Interviewer: What is the target, and which part of it does the binder face?

Designer: It is a BIG2 domain-containing protein from a Phycisphaerae bacterium, and BIG2 domains are bacterial domains with an immunoglobulin-like fold. The site is mostly β-strand, with target residues Glu24, Thr87, Pro88, Val89, Val92, Thr94, Ala96, Thr98, Thr140, Ser142 and Asp144. Nearby loops add Asn22, Gly23, Ser82, Val83, Ser84, Pro100, Ala101 and Ser138. It is a surface of small polar residues, some greasy patches and a few acids. Structures and outcomes alike are computed by a model, and no experiment has checked them.

Interviewer: Here are the two chains, each numbered from its own first residue.
Target sequence: MEFNMSVRDTVILTGKLSISLNGELVRETKNLVVTAGKTWIAARMKDTSTVMTHMGVGTGTTAAVIANTDLETVTGARLALSVSGGTPVANVITYAATFPAGAHTAAITEAGIFTAVTSGTMLARTVFTVVNKGASDSMTISWDVTIS
Starting binder, a 94-residue helical minibinder and the first reference: SSEDEQLRDLLSSVKEVLEPMKKLIKSGKPEAEGEIKVLIRIKKRQIKALKKYAGDNEVYDILVRYAEHAEKKGDYEAYVKAVEMIVALMEAKL

Predicted structure:
């Protein structure tokens, strides 16, 4: 392709987050893969960083920006993903975690995916219309990242 | 072959997801159902991807419909069994 024009080849990372309360879908929204997440992808091509292992939630409402490295207002501890490293199928990888009853009781407005229980690298952050998680609610968040 | 390697990787991933799903089913906790449903959504994606390698296979299609029926009835033990049978069928192609 050096013969006449440069060939432009772009890869788009898009995400879809689904939130269920007590087994019922209550929210679907798009997410933002952050700059630190793109850096992590490059590291994974060399196999030099750990996989995504944890998901966190919070009550911050400021829109996600590519410079984000953490949640704005963290609620409770990050929880381990249902499958450490996520589950890729073709060009989509899914990360999921469940926030059980008795924990993370708050007006949840944001979520993030991380390589560790603390610190580590954020792949993506989503800010969404509030999901009011009561003390008796179990909240499952499923996060699809599509590479197209 | 490259297709065999891709199928082997996909089957490994299918089995990896089944393990936490089995644990959730055995727990009997009411809160497990939300997570089971998410794992089933992943399984549906995996089964759709497996179809490429199964081709026109009546046994495969019957097992998929059986899994769908089990899901609709909330019979997650039967769902797991159906998926395990799909795995065994596809492993025979390797």
């Amino acid at each position: 392709m050096e013969f006449n024009m440069s060939v432009r080849d772009t890869v788009i990372l898009t995400g879809k987050l689904s939130i269920s309360l007590n087994g019922e879908l209550v929210r679907e929204t798009k997410n933002l893969v952050v700059t630190a997440g793109k850096t992590w992808i490059a590291a994974r091509m060399k196999d030099t960083s750990t996989v995504m292992t944890h998901m966190g939630v919070g009550t911050g409402t400021t829109a996600a920006v590519i410079a984000n490295t953490d949640l704005e207002t963290v609620t409770g501890a990050r929880l381990a993903l249902s499958v450490s490293g996520g589950t890729p199928v073709a060009n989509v990888i899914t990360y999921a975690a469940t926030f059980p009853a008795g924990a993370h009781t708050a007006a949840i407005t944001e979520a993030g995916i991380f390589t560790a229980v603390t610190s580590g690298t954020m792949l993506a952050r989503t800010v969404f219309t509030v999901v009011n998680k009561g003390a008796s609610d179990s909240m499952t968040i499923s996060w699809d990242v599509t590479i197209s | 072959s490259s297709e065999d390697e891709q199928l082997r990787d996909l089957l490994s991933s299918v089995k990896e997801v089944l393990e936490p799903m089995k644990k959730l089913i055995k727990s009997g906790k009411p809160e497990a159902e939300g997570e089971i449903k998410v794992l089933i959504r992943i399984k549906k994606r995996q089964i759709k991807a497996l179809k490429k390698y199964a081709g026109d296979n009546e046994v495969y299609d019957i097992l998929v419909r059986y899994a769908e029926h089990a899901e609709k009835k909330g019979d997650y033990e039967a769902y797991v069994k159906a998926v395990e049978m799909i795995v065994a069928l596809m492993e025979a192609k390797l």
The first candidate carries Gly34→Trp and Leu39→Thr, both on the binder's helix 2. What happens?

Designer: Predicted binding is reduced, so the reference stays as it is. Gly34 lies lightly against the target's Gly23 and Thr140, and Leu39 brushes the target's Ser82. With both substitutions, the model finds no clear way for the binder to sit on the target. The bulk of Trp may be too much for a spot that glycine fills, but the pair is not separated, so Leu39→Thr may share the blame.

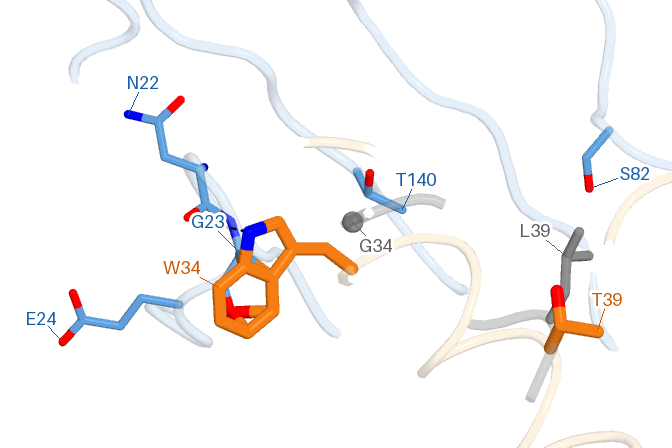
Gly34→Trp and Leu39→Thr near target residues Asn22, Gly23, Glu24, Ser82 and Thr140, with the old side chains in gray, the new ones in orange and the target's residues in blue. Throughout, dashed lines are the polar contacts of just the one model drawn; the text counts only contacts that most of the models share.

Interviewer: Next, the starting binder with one substitution, Glu33→Leu on helix 2.

Designer: Predicted binding is unchanged, and the reference is kept. Glu33 has no lasting contact with the target. Leu33 does make one, resting against the target's Gly23, while the binder's Arg45 also reaches the target's Val92. A greasy side chain seems to be tolerated here, though the added contacts bring no computed gain by themselves.

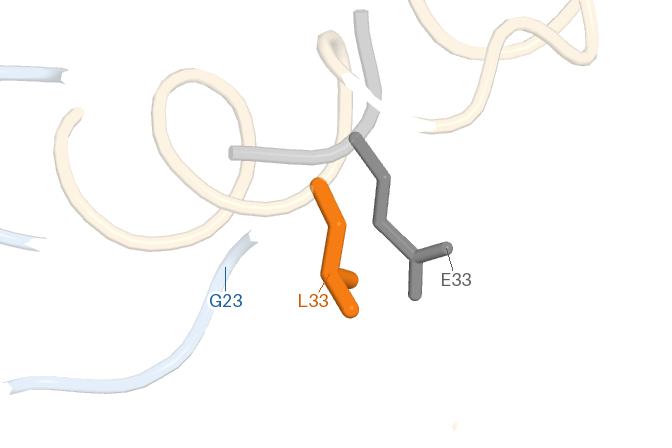
Glu33→Leu beside target residue Gly23.

Interviewer: And Lys26→Ala, on helix 1?

Designer: It is predicted to be harmless, neither gaining nor losing, and it is not carried forward. Neither Lys26 nor Ala26 holds a steady contact with the target. That fits a position outside the interface, where losing a charge costs little.

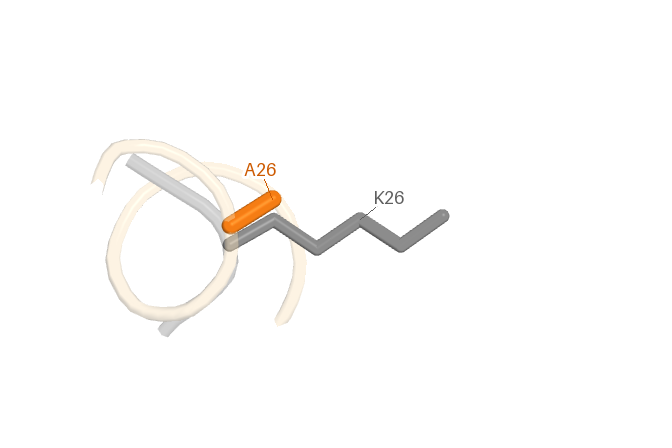
Lys26→Ala, with no target residue close enough to be drawn.

Interviewer: The next candidate pairs Ser13→His on helix 1 with Glu31→Asp on helix 2.

Designer: Predicted binding is improved, and this candidate becomes the reference. Ser13 only grazes the target's Thr87 and Pro88, whereas His13 sits firmly against Pro88. At position 31, both the old and new side chains lie against the target's Ser138, and with Asp the binder's backbone also forms a hydrogen bond to Ser138. The larger, aromatic histidine plausibly suits a proline surface better than serine does, but the two substitutions arrive together and neither can claim the gain.

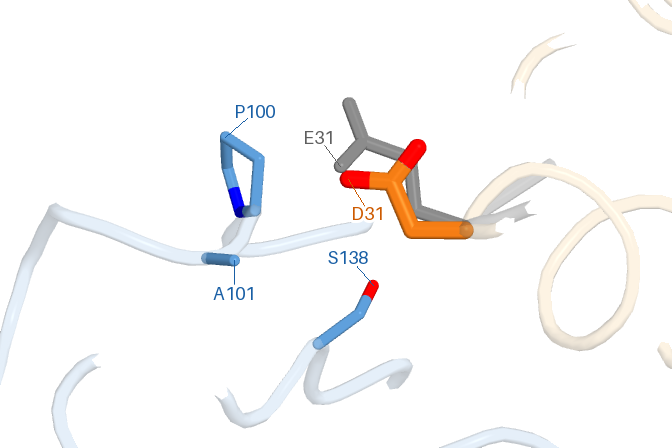
Glu31→Asp near target residues Pro100, Ala101 and Ser138.

Interviewer: On that new reference, four substitutions on helix 2: Gly34→Glu, Glu35→Gly, Arg41→Leu and Ile42→Val.

Designer: Computed binding goes down by a large margin, and the reference stands. Glu35 hydrogen-bonds to the target's Ser82 and Thr98 and packs against Thr98. Ile42 lies on the target's Thr87 and Thr94, while Arg41 now touches Ser20 and Ser142 only lightly. The model places none of the four replacements with confidence. Glycine has no side chain to replace Glu35's polar contacts, which is one likely cost, though the set cannot be pulled apart.

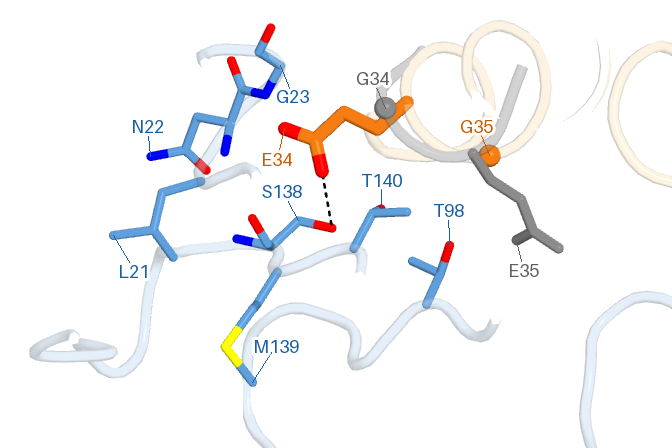
Gly34→Glu and Glu35→Gly near target residues Leu21, Asn22, Gly23, Thr98, Ser138, Met139 and Thr140.

Interviewer: Then Arg41→Phe alone, again from the reference.

Designer: It is predicted to be strongly harmful, and it is dropped. Arg41 makes only light contact with the target's Ser20 and Ser142 in this reference, although in the starting binder it hydrogen-bonds to Ser142 and pairs with the acidic Asp144. With Phe41, no clear placement on the target emerges. Phenylalanine brings no positive charge to a polar, acidic corner, which probably matters here.

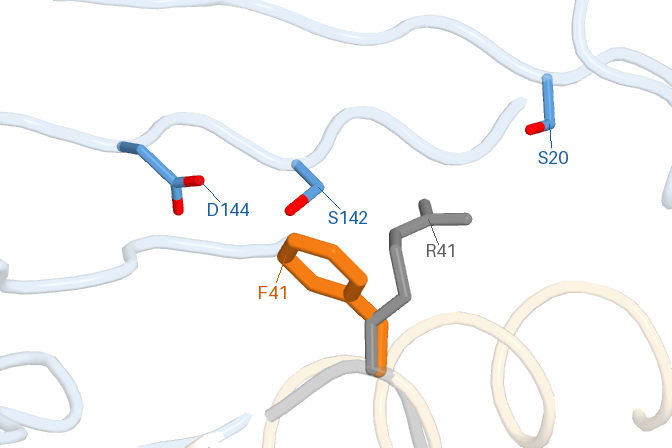
Arg41→Phe near target residues Ser20, Ser142 and Asp144.

Interviewer: What about His13→Ser, which restores the starting residue, together with Pro20→Val, also on helix 1?

Designer: Predicted binding holds level, so the reference keeps His13 and Pro20. Ser13 goes back to grazing Thr87 and Pro88 on the target, giving up histidine's firmer contact. Both Pro20 and Val20 lightly touch the target's Ser82 and Val83. Elsewhere, the binder's Asp31 gains contact with the target's Pro100 and a hydrogen bond to Ser138. Those gains may offset the loss at position 13, but with two substitutions that remains a guess.

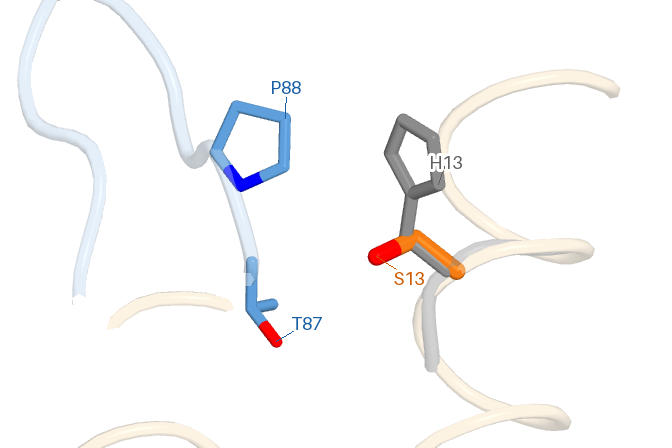
His13→Ser near target residues Thr87 and Pro88.

Interviewer: The following candidate has His13→Ser again, with Arg41→Met, Ile62→Glu on helix 3 and Gly74→Lys in a loop.

Designer: This one ranks worse, and the reference does not change. Ser13 again loses the firm contact with the target's Pro88. Met41 touches the target's Thr94 and Ser142 only lightly. Positions 62 and 74 hold no steady target contact before or after. Methionine is uncharged, so losing arginine's positive charge near Asp144 may contribute, but nothing here isolates it.

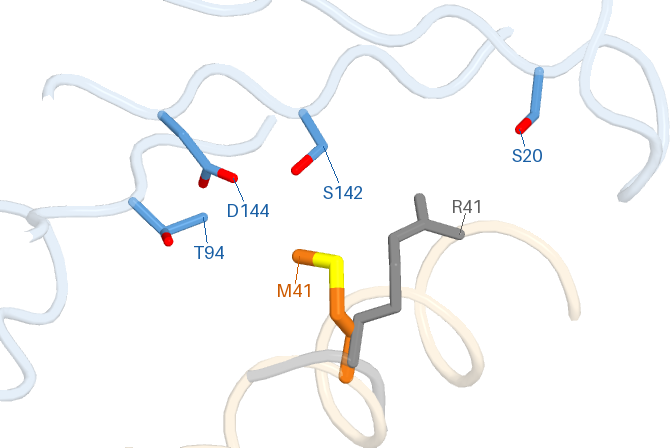
Arg41→Met near target residues Ser20, Thr94, Ser142 and Asp144.

Interviewer: A single substitution now, Gln46→Asn on helix 2.

Designer: Predicted binding is far weaker, and the substitution is not kept. Gln46 packs against the target's Val89, and with Asn46 the model settles on no clear arrangement. The two side chains carry the same polar group, but asparagine is shorter, so it may simply not reach as well. That the drop is so large is more than this one contact explains.

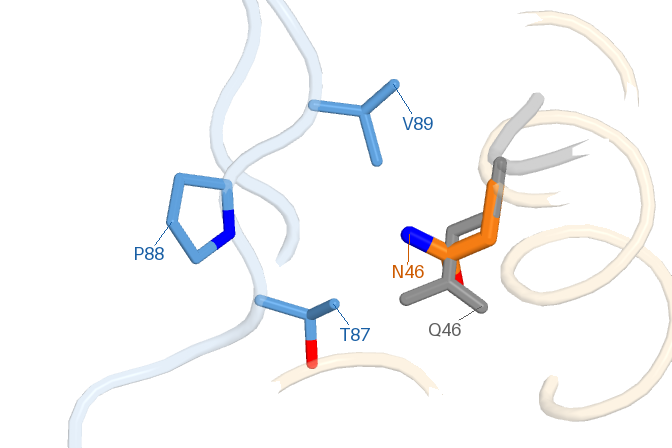
Gln46→Asn near target residues Thr87, Pro88 and Val89.

Interviewer: Four at once again: Val17→Met on helix 1, with Gly34→Asp, Arg41→Lys and Ile42→Glu on helix 2.

Designer: Predicted binding falls sharply, and the reference remains in place. Val17 packs on the target's Thr87, and Ile42 on both Thr87 and Thr94. None of the four new residues gets a trustworthy position against the target. Glutamate puts a charge where a greasy side chain was packing, a plausible source of trouble, but the other three changes could also contribute.

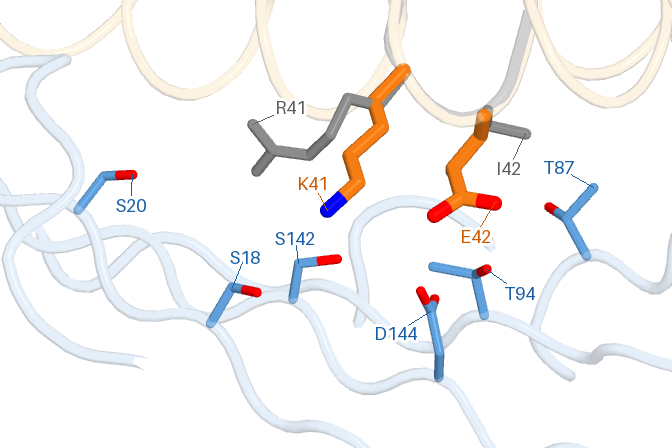
Ile42→Glu and Arg41→Lys near target residues Ser18, Ser20, Thr87, Thr94, Ser142 and Asp144, with the variant laid onto the earlier design's pose.

Interviewer: Val83→Ala comes next. Is that the binder's Val83 or the target's?

Designer: The binder's, on helix 4, and the candidate ranks better, so it becomes the reference. Neither Val83 nor Ala83 has a steady contact with the target, and no other contact shifts to account for the gain. The contacts leave this result unexplained.

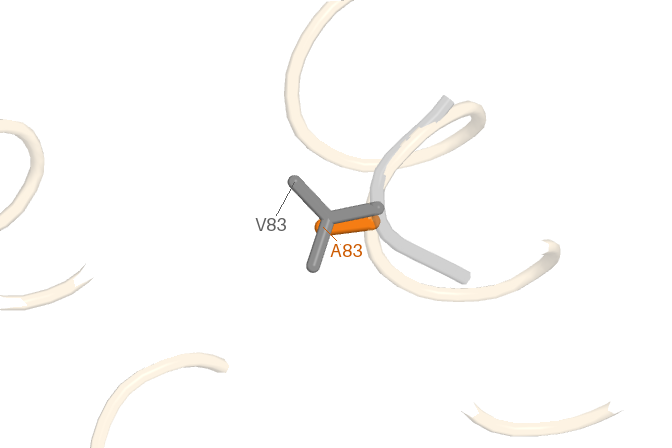
Binder Val83→Ala, with no target residue close enough to be drawn.

Interviewer: Building on Ala83, the next candidate has Glu35→Asp and Leu39→His, both on helix 2.

Designer: Computed binding drops heavily, and neither substitution is carried forward. Asp35 keeps the hydrogen bond to the target's Thr98 but loses the one to Ser82, along with the packing on Thr98. His39 brushes the target's Ser82 and Val83, where Leu39 brushes Ser82 alone. The binder's Val38 also lets go of the target's Thr140. Aspartate has the same charge as glutamate but is shorter, which may explain the lost reach, though His39 is not cleared.

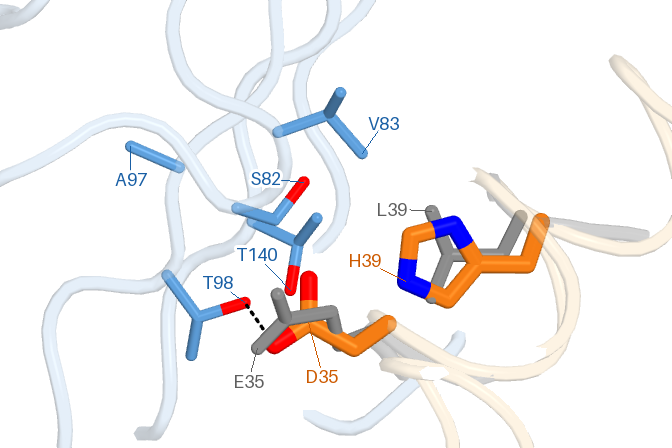
Glu35→Asp and Leu39→His near target residues Ser82, Val83, Ala97, Thr98 and Thr140.

Interviewer: And Val17→Phe by itself?

Designer: Predicted binding is weaker, so Val17 stays in the reference. Phe17 still packs on the target's Thr87, just as valine does, but contacts around it rearrange. The binder's His13 loses Pro88, Asp31 loses its hydrogen bond to the backbone of Ala101, and Val38 loses Thr140. In exchange, Asp31 hydrogen-bonds to Ser138, Glu33 meets Gly23 and Arg45 meets Val92. Phenylalanine's extra bulk perhaps disturbs neighbours that valine leaves in place.

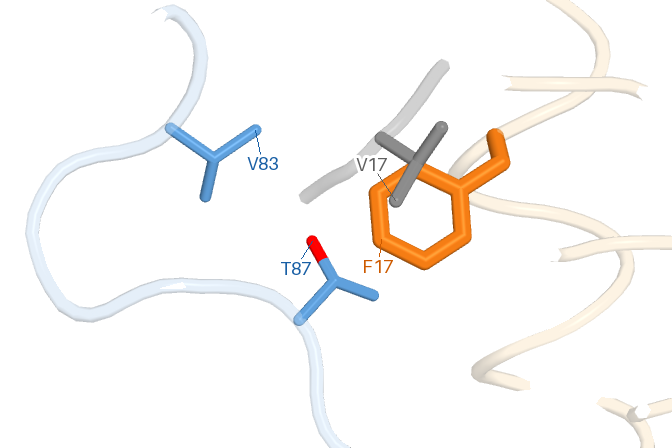
Val17→Phe near target residues Val83 and Thr87.

Interviewer: Now two on helix 1, Pro20→Val and Ile25→Val.

Designer: Predicted binding is improved, and both substitutions enter the reference. Yet the recorded contacts hardly move: residue 20 lightly touches the target's Ser82 and Val83 either way, and residue 25 has no steady contact with the target. The interface doesn't account for the gain, and the pair leaves open which substitution matters.

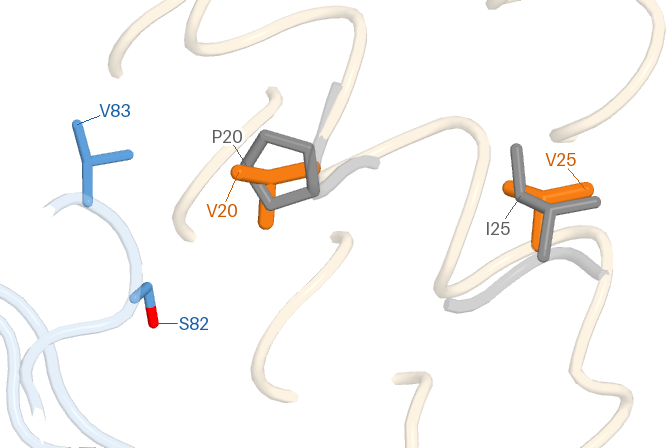
Pro20→Val and Ile25→Val near target residues Ser82 and Val83.

Interviewer: On top of those: Glu33→Leu and Arg41→Lys on helix 2, His69→Glu on helix 3 and Ala82→Ile on helix 4.

Designer: This candidate ranks better and becomes the reference. Leu33 packs on the target's Gly23, and the binder's Lys37 now does too. Lys41 hydrogen-bonds to the target's Ser142, which Arg41 only grazes. Residues 69 and 82 stay clear of the target throughout. Lysine keeps the positive charge at position 41, which probably suits this polar corner, but the credit belongs to the group of four.

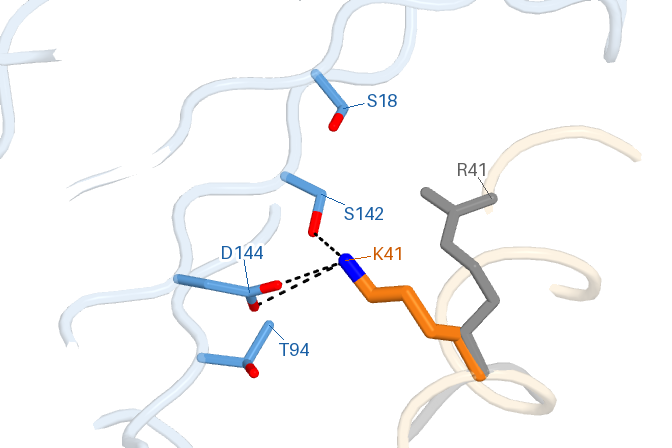
Arg41→Lys near target residues Ser18, Thr94, Ser142 and Asp144.

Interviewer: Which design ranks best overall, and how does it hold the target?

Designer: That last candidate does, and its predicted binding is far stronger than the starting binder's.
Best-ranked binder: SSEDEQLRDLLSHVKEVLEVMKKLVKSGKPDALGEIKVLIKIKKRQIKALKKYAGDNEVYDILVRYAEEAEKKGDYEAYVKIAEMIVALMEAKL
Its modelled interface is confident. On helix 1, His13, Glu16 and Val17 pack on the target's Pro88, Val83 and Thr87. On helix 2, Asp31 meets the loop residues Pro100, Ala101 and Ser138, Leu33 and Lys37 hold Gly23, and Glu35 reaches Ser82, Thr98 and Thr140. Farther along, Val38 packs on Thr140 and Ser142, Lys41 bonds to Ser142, Ile42 covers Thr87 and Thr94, and Arg45 packs on Val89, bonds to Thr94 and pairs with Asp144.

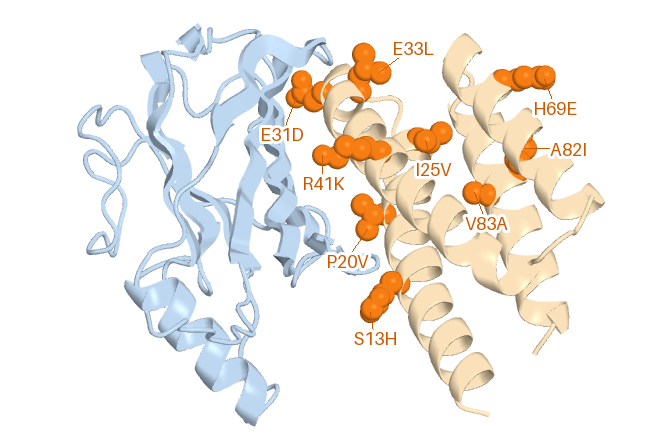
The whole complex, target in pale blue and binder in pale orange, with side chains that differ from the starting binder as orange spheres.

Interviewer: So what does this target want from a binder?

Designer: The predictions favor helix 2 as the main contact surface, with helix 1 supporting it. Position 35 favors glutamate, since candidates with glycine or aspartate there fall far behind, always alongside other changes. Position 41 favors a positive charge: phenylalanine alone is strongly harmful, and leucine and methionine appear only in losing groups. Lysine appears in one losing group and one winning group, so its surroundings matter.

Position 17 favors compact valine over phenylalanine, and position 46 favors glutamine over the shorter asparagine. Position 42 appears to want a greasy side chain that fills space like isoleucine, though valine and glutamate were only tried in groups. Glycine looks safest at position 34, where tryptophan, glutamate and aspartate all sit in losing groups.

Leucine at position 33 is harmless alone and part of a winning group. Histidine at 13 and aspartate at 31 help as a pair, but the benefit of histidine alone is unsettled. Arg45, Val38 and Glu16 hold steady contacts but are never varied, so their importance is only inferred. The main things to avoid are bulk at 34, lost positive charge at 41 and shortened polar side chains at 35 and 46. Positions away from the interface deserve attention too, because the binder's Val83→Ala improves the prediction without touching the target.